# Side-chain changes in a nanobody against an HMA domain

The nanobody covers a surface built mainly from β-strands of an HMA domain-containing protein from Alphaproteobacteria, where exposed leucines and tyrosines lie among charged side chains and accessible backbone. All structures and effects on binding described here come from computation, not experiment.

Target sequence: MKFFVIIFILFSLFNPNNNILSQNNQDDNYIEVLVNGLVCDFCARSIEKTFSKEDIVESVNVDLEKMLITIFLKGNGDLNDNIIIKLINDSGYDVSKIYRVK

Starting nanobody: QVQLVESGGGLVQAGGSLRLSCAASGSSISIYAMGWYRQAPGKERELVAAITLADITHYADSVKGRFTISRDNAKNTVYLQMNSLKPEDTAVYYCNFGDVLVDGYSIEEPDYWGKGTPVTVSS

Structure prediction before any mutation:
């Protein structure tokens, strides 16, 4: 029985911190965007692709249950709020909130 | 209008535990990043823990591993579980909904604070 290994793996999965065992150089630099009416999978894929074209964007996660986009940024980069709002408005949606934790 | 009511503070011996609650009314907590702050006498208010819209948590180094922030959207309540308490944790604890922790855009920009709940950790 590999009970210890299961506990270690589950701890890693339930802990939102990346690199639990290591303090490597990967920054947790992200922006959370709450989007009104985001329930369409095709629309989510289009938004992901649109943001991924920005040079500063590392990756994008879309949670349709929360209508929430999480934009992971390279290094200490930032993506201007006006750009985020424009990209979402151009996709046919409205931004409710933009959050950055400092 | 949003109202925040902190509870669960009190007197506890070092090594003990407390669970603080922040009950919200007037708005859903699901649309806010939320934080717990504390202020000891003669000190500036400091961030203790935060929870984002994606439920990503952040902790001050002084409490990491001992404190856990969580929320229950169904009860519209945010919690701070405080374990292994030290005398240095003695302070008034405040919950906050809004942009105090967060640099960002919001259609509504509320800065709501509770009245605070005192915590005293004795030796």
């Amino acid at each position: 029985m590999k009970f210890f290994v299961i506990i270690f793996i589950l701890f890693s999965l339930f802990n939102p911190n990346n690199n639990i065992l290591s303090q490597n150089n990967q920054d947790d630099n992200y922006i959370e965007v709450l989007v009104n009416g985001l329930v369409c999978d095709f629309c989510a894929r289009s938004i992901e692709k649109t943001f991924s074209k920005e040079d500063i964007v590392e990756s994008v996660n879309v949670d349709l249950e929360k209508m929430l986009i999480t934009i992971f940024l390279k290094g200490n980069g930032d993506l201007n709020d006006n750009i985020i709002i424009k990209l979402i408005n151009d996709s046919g949606y409205d931004v409710s909130k933009i959050y950055r934790v400092k | 209008q949003v109202q925040l009511v902190e509870s669960g503070g009190g007197l506890v011996q070092a090594g003990g535990s407390l669970r603080l609650s922040c009950a919200a009314s007037g708005s859903s907590i699901s649309i806010y990043a939320m934080g717990w702050y504390r202020q000891a006498p003669g000190k500036e208010r400091e961030l203790v823990a935060a929870i984002t819209l994606a439920d990503i948590t952040h902790y001050a180094d002084s409490v990491k591993g001992r404190f856990t922030i969580s929320r229950d959207n169904a009860k519209n309540t945010v919690y701070l579980q405080m374990n292994s308490l030290k005398p240095e944790d003695t302070a008034v604890y405040y919950c906050n909904f809004g942009d105090v922790l967060v640099d960002g855009y919001s259609i509504e920009e509320p800065d709501y604070w509770g009245k605070g709940t005192p915590v005293t950790v004795s030796s």

Numbering is sequential along each chain and follows no antibody scheme. In the starting model, the binder's CDR2 loop hydrogen-bonds to target Glu32, while CDR3 pairs with the backbone of target Ser96, Ile98 and Arg100. Each mutant is built on, and compared with, the best design so far, called the reference.

## Ile31Asn, Leu53Pro and Gly98Ile

With Ile31Asn, Leu53Pro and Gly98Ile together, the modelled interface deteriorates. In the reference, binder Ile31 rests on target Leu34, and binder Leu53 on target Glu32, Leu68 and Tyr99. The mutant cannot be placed reliably, so lost hydrophobic packing is only a possible cause.

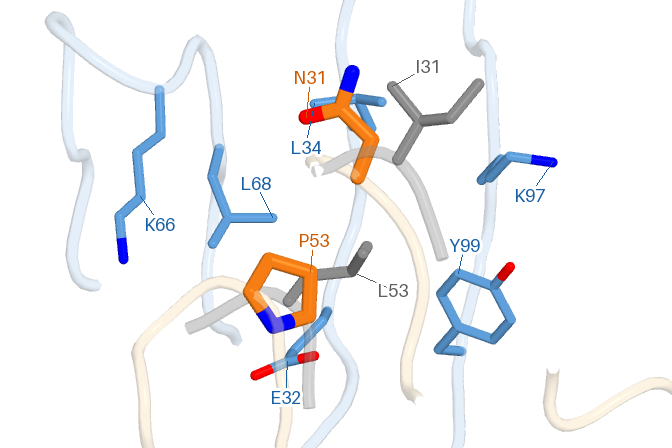
Leu53Pro and Ile31Asn laid onto the earlier pose, with old side chains gray, new ones orange and target residues, including Glu32, Leu34 and Tyr99, blue. Only one of the repeated predictions is pictured each time, with dashes for its possible hydrogen bonds; the text goes by what most predictions agree on, which may be fewer bonds.

## Leu53Lys

The modelled interface deteriorates with Leu53Lys alone. No dependable pose emerges, but a charged amine plausibly suits target Leu68 and Tyr99 less well than leucine does, despite the nearby target Glu32.

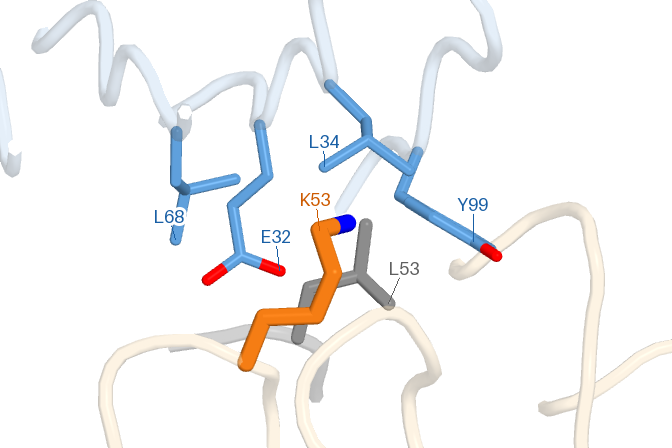
Leu53Lys beside target Glu32, Leu34, Leu68 and Tyr99.

## Thr52His, Leu53Trp and Ile56Lys

When Thr52His, Leu53Trp and Ile56Lys are combined, the modelled interface deteriorates. The binder's original Thr52 hydrogen-bonds to target Glu32, and its Ile56 lies against target Tyr30. Larger residues may crowd CDR2, although the mutant's placement is uncertain.

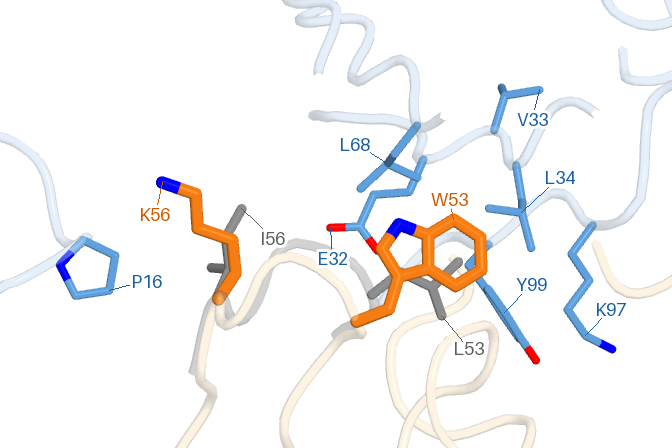
Leu53Trp and Ile56Lys laid onto the earlier pose, near target Glu32, Leu68 and Tyr99.

## Leu53Gly and Tyr105Ala

This mutant carries Leu53Gly and Tyr105Ala, and its modelled interface deteriorates. It lacks both the CDR2 leucine and the CDR3 ring that covers target Ile85, Val95 and Ile98. Either loss could matter, and no trustworthy pose is available to distinguish them.

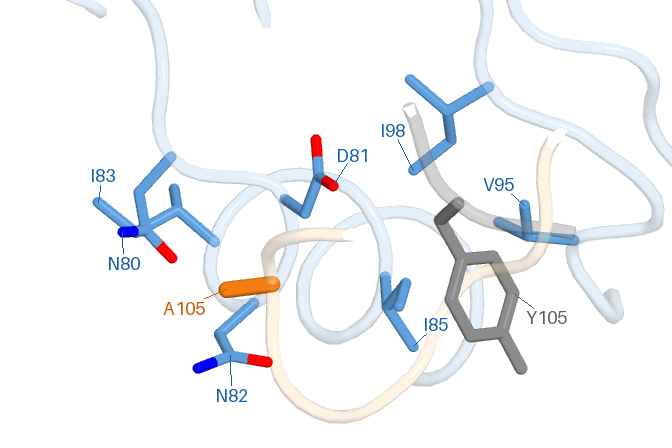
Tyr105Ala laid onto the earlier pose, near target Ile85, Val95 and Ile98.

## Leu53Phe

Leu53Phe makes the modelled interface deteriorate. The pose is unresolved, but because phenylalanine is also nonpolar, the site by target Leu68 and Tyr99 appears to select for leucine's size and shape as well as its hydrophobicity.

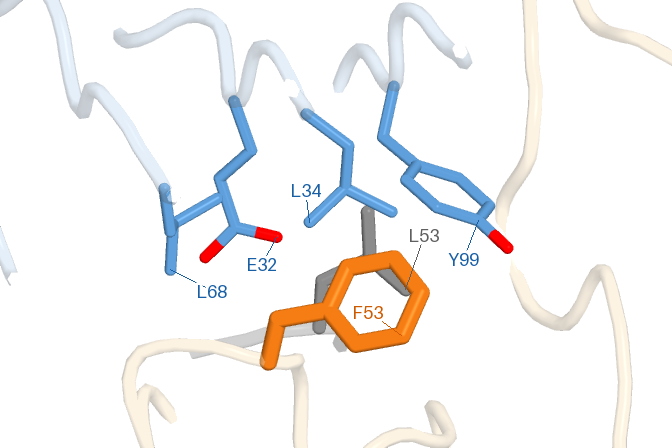
Leu53Phe beside target Glu32, Leu34, Leu68 and Tyr99.

## Thr52Ser

With Thr52Ser the modelled interface improves, and the mutant becomes the reference. Serine keeps the hydrogen bond to target Glu32 and now lies against target Tyr30. The pose shifts, bringing binder Ile56 onto target Phe72 while binder Asp103 loses its backbone bond with target Arg100. Removing the methyl group may let CDR2 settle more closely without sacrificing the hydroxyl.

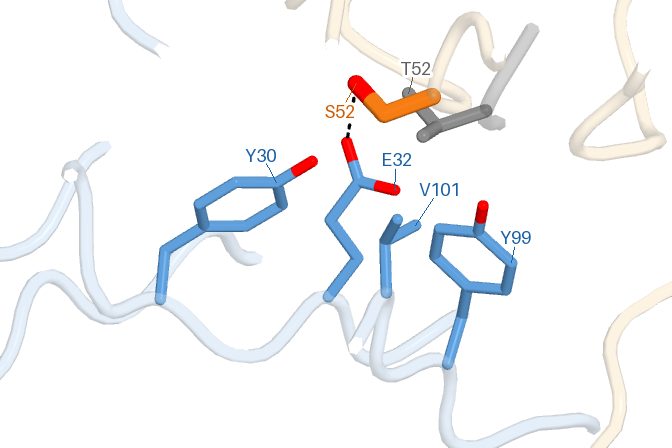
Thr52Ser among target Tyr30, Glu32, Tyr99 and Val101.

## Ile31Trp, Val100Ser and Pro110Val

The modelled interface improves greatly with Ile31Trp, Val100Ser and Pro110Val, and all are carried forward. In a shifted pose, binder Trp31 retains a backbone hydrogen bond to target Lys97 and spreads over target Leu34 and Met67, nonpolar partners suited to an indole ring. The backbones of binder Ser100 and Leu101 gain bonds to target Lys102, while binder position 110 still makes no lasting contact. The individual contributions cannot be separated.

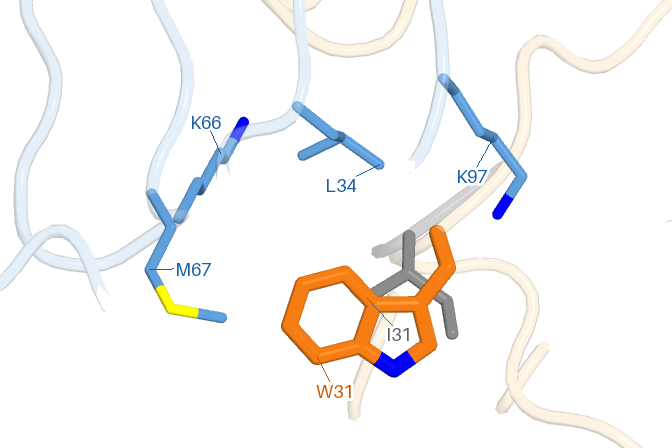
Ile31Trp with target Leu34, Lys66, Met67 and Lys97.

## Tyr105His

Under Tyr105His, the modelled interface deteriorates. Tyrosine covers target Ile85, Val95 and Ile98 and pairs with the backbone of the last, whereas histidine merely grazes target Asn89 in an altered pose. The smaller, more polar ring is probably a poorer match for this hydrophobic patch.

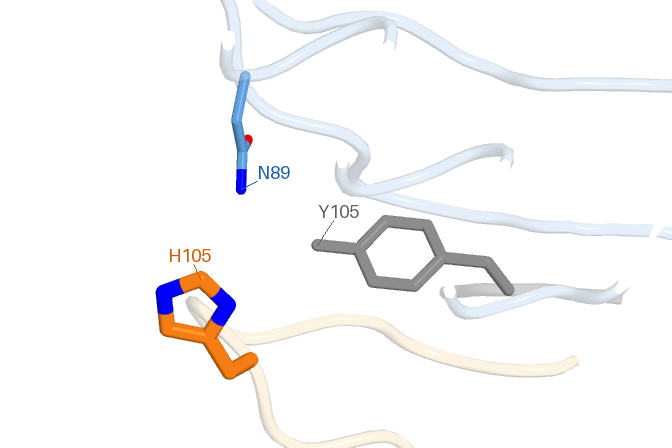
Tyr105His near target Asn89, with the old binder laid onto the new pose.

## Gly98Leu

Gly98Leu causes the modelled interface to deteriorate sharply. Glycine makes no stable target contact, and leucine only brushes target Tyr99. As the pose moves, binder Tyr32, Asp99 and Val102 lose contacts with target Lys97, Lys102 and Tyr99, respectively. In this reference, the added bulk may displace CDR3.

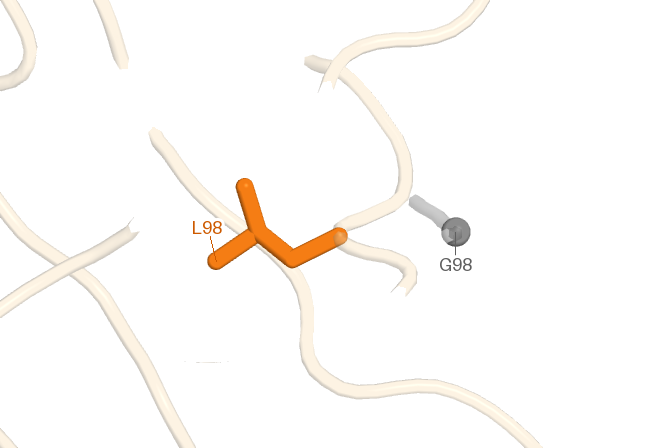
Gly98Leu, with no target residue close enough to be drawn.

## Gly98Leu, Leu101Lys and Tyr105Thr

For the mutant combining Gly98Leu, Leu101Lys and Tyr105Thr, the modelled interface deteriorates severely. Binder Leu98 reaches target Tyr99, but binder Lys101 loses the backbone pairing with target Lys102, and binder Thr105 keeps none of the tyrosine's contacts. These losses seem to outweigh the new packing.

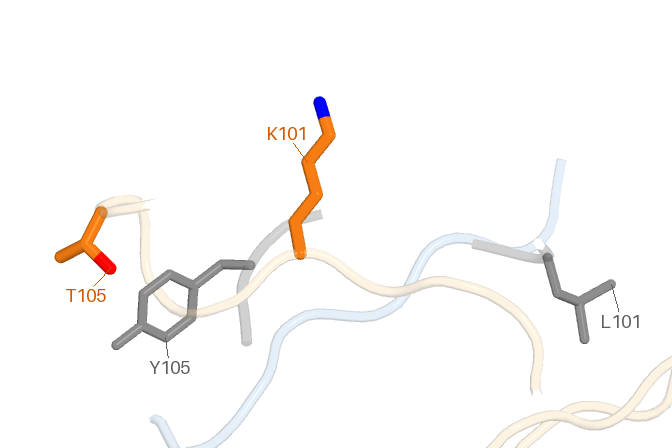
Tyr105Thr and Leu101Lys, with the old binder laid onto the new pose and no target residue near enough to draw.

## Leu53Arg, Ile56Val and Thr57Gly

A large deterioration of the modelled interface follows Leu53Arg, Ile56Val and Thr57Gly. Arginine introduces charge where leucine meets target Leu34, Leu68 and Tyr99, and valine shortens the side chain facing target Tyr30 and Phe72. Without a credible pose, both explanations remain tentative.

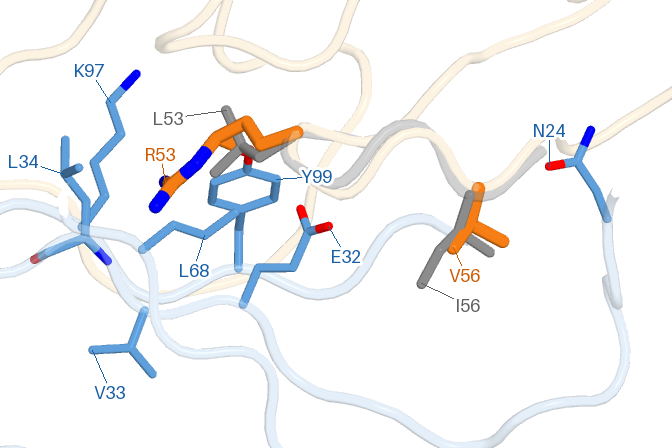
Leu53Arg and Ile56Val near target Glu32, Leu34, Leu68 and Tyr99.

## Ile107Tyr

The modelled interface deteriorates markedly with Ile107Tyr. The backbone pairing of this position with target Ser96 disappears, as do the bonds from binder Asp99 and Leu101 to target Lys102. The β-branched isoleucine may help hold CDR3 in an extended shape that the bulkier tyrosine disturbs.

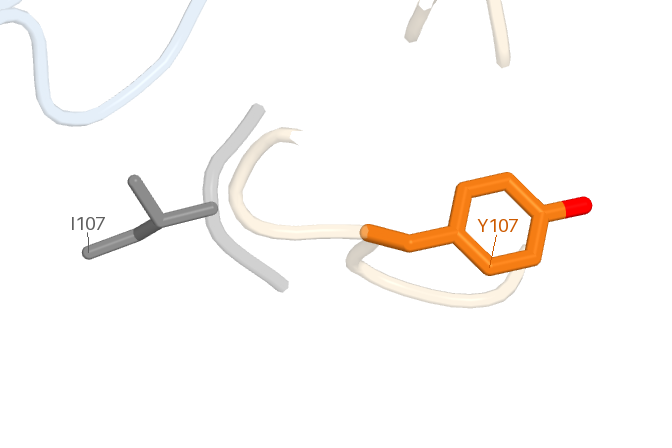
Ile107Tyr, with the old binder laid onto the new pose and no target residue within drawing range.

## Ser100Gly, Leu101Val and Tyr105Phe

With Ser100Gly, Leu101Val and Tyr105Phe, the modelled interface deteriorates greatly. Binder positions 100 and 101 lose their backbone bonds to target Lys102, and phenylalanine leaves the patch around target Ile85. Glycine's flexibility or the missing tyrosine hydroxyl could contribute, but neither is tested alone.

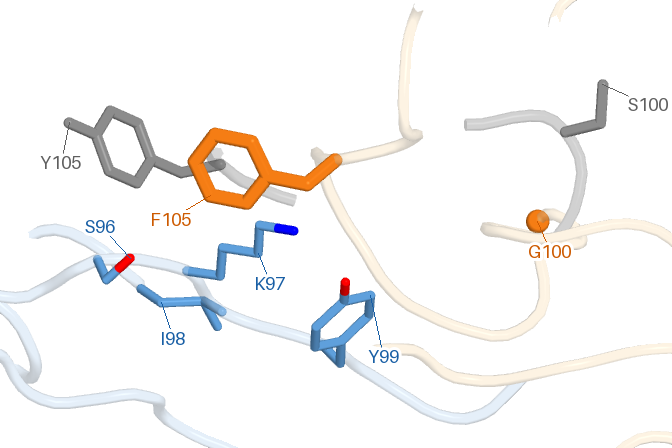
Tyr105Phe and Ser100Gly near target Ser96 to Tyr99, with the old binder laid onto the new pose.

## Asp99Gly, Ser100Met and Ser106Asn

Together, Asp99Gly, Ser100Met and Ser106Asn make the modelled interface deteriorate. Methionine gains packing against target Val101, but binder Val102 leaves target Tyr99 and Arg100, and binder Leu101 no longer pairs with target Lys102. The added nonpolar contact apparently does not compensate.

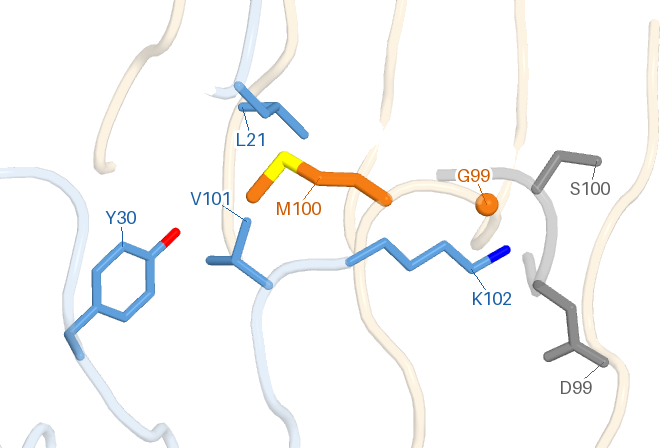
Ser100Met and Asp99Gly near target Tyr30, Val101 and Lys102, with the old binder laid onto the new pose.

## Asp99Trp, Val102Ile and Asp103Glu

When the binder carries Asp99Trp, Val102Ile and Asp103Glu, the modelled interface deteriorates steeply. Tryptophan meets target Tyr99 and Val101 in a shifted pose. Binder Glu103, however, loses the aspartate's salt bridge to target Lys102 and its backbone bond with target Arg100. Conserving a charge does not guarantee conserving its contacts.

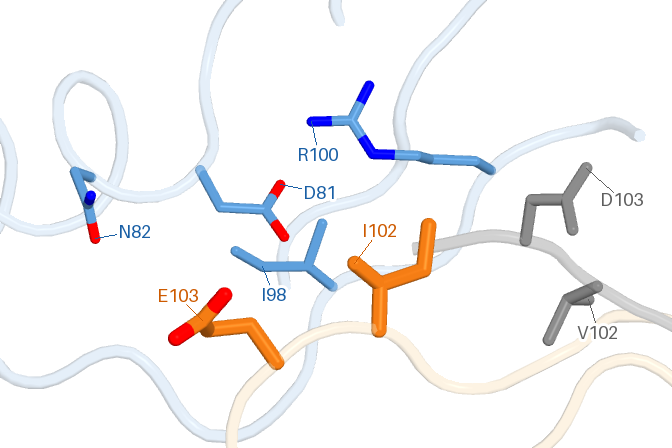
Val102Ile and Asp103Glu near target Asp81, Asn82, Ile98 and Arg100, with the old binder laid onto the new pose.

## Met34Ala and Gly98Leu

This mutant carries Met34Ala and Gly98Leu, and its modelled interface improves, making it the reference. In a new pose, binder Leu98 lies against target Tyr99 and bonds to it through the backbone. Binder Trp31 and Asp99 also hydrogen-bond to that tyrosine, and the aspartate trades its bond to target Lys102 for a salt bridge with target Lys97.

Binder position 34 has no lasting target contact before or after. Since Gly98Leu alone is strongly unfavorable in the same background, shortening the methionine plausibly makes room for leucine within the nanobody. Met34Ala is not tested alone.

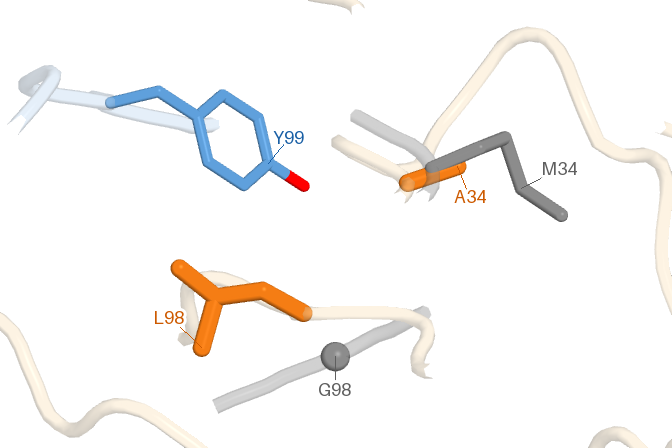
Gly98Leu and Met34Ala with target Tyr99.

## Ser100Pro

The modelled interface deteriorates with Ser100Pro. Serine bonds through its backbone to target Lys97 and Tyr99, and through its hydroxyl to the backbone of target Ile98. Proline touches all of these but bonds only with target Ile98, and binder Trp31, Leu98 and Asp99 lose their bonds to target Tyr99. Lacking both a hydroxyl and an amide hydrogen, proline probably cannot sustain this network.

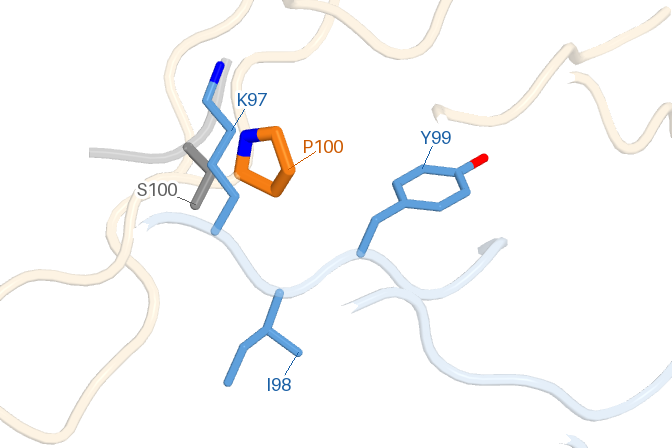
Ser100Pro beside target Lys97, Ile98 and Tyr99, with the old binder laid onto the new pose.

## The final design and the target's preferences

The best design carries Ile31Trp, Met34Ala, Thr52Ser, Gly98Leu, Val100Ser and Pro110Val. Its modelled interface is greatly improved over the start and is predicted with confidence.

Final nanobody: QVQLVESGGGLVQAGGSLRLSCAASGSSISWYAAGWYRQAPGKERELVAAISLADITHYADSVKGRFTISRDNAKNTVYLQMNSLKPEDTAVYYCNFLDSLVDGYSIEEVDYWGKGTPVTVSS

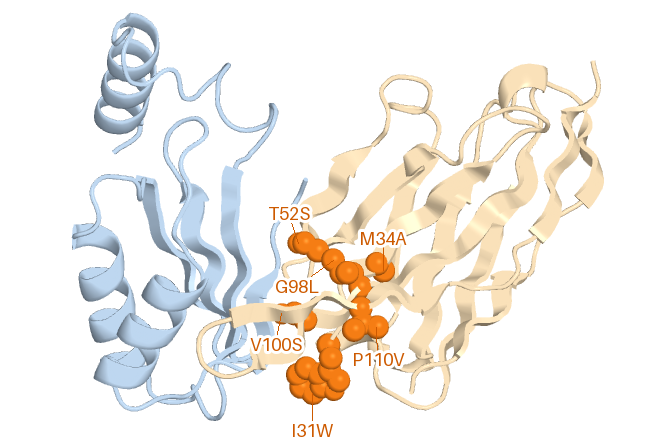
The final complex, with the target pale blue, the binder pale orange and side chains that differ from the start as orange spheres.

In CDR2, the predictions favor a small hydroxyl residue at binder position 52 for target Glu32, and leucine at 53 for target Leu34, Leu68 and Tyr99. They retain binder Asp55 opposite target Lys66 and binder Ile56 against target Tyr30 and Phe72. Around target Lys97 and Tyr99, they favor a network of binder Trp31, Leu98, Asp99 and Ser100, with the leucine accompanied by binder Ala34. Binder Tyr105 and Ile107 supply aromatic and branched nonpolar packing, which in the final pose lies on the target helix spanning Asp81 to Lys86.

The predictions disfavor lysine or phenylalanine at binder position 53, histidine at 105, tyrosine at 107, proline at 100, and leucine at 98 while binder Met34 remains. More broadly, they argue against adding nonpolar contact in CDR3 when hydrogen bonds to the target are lost and not replaced.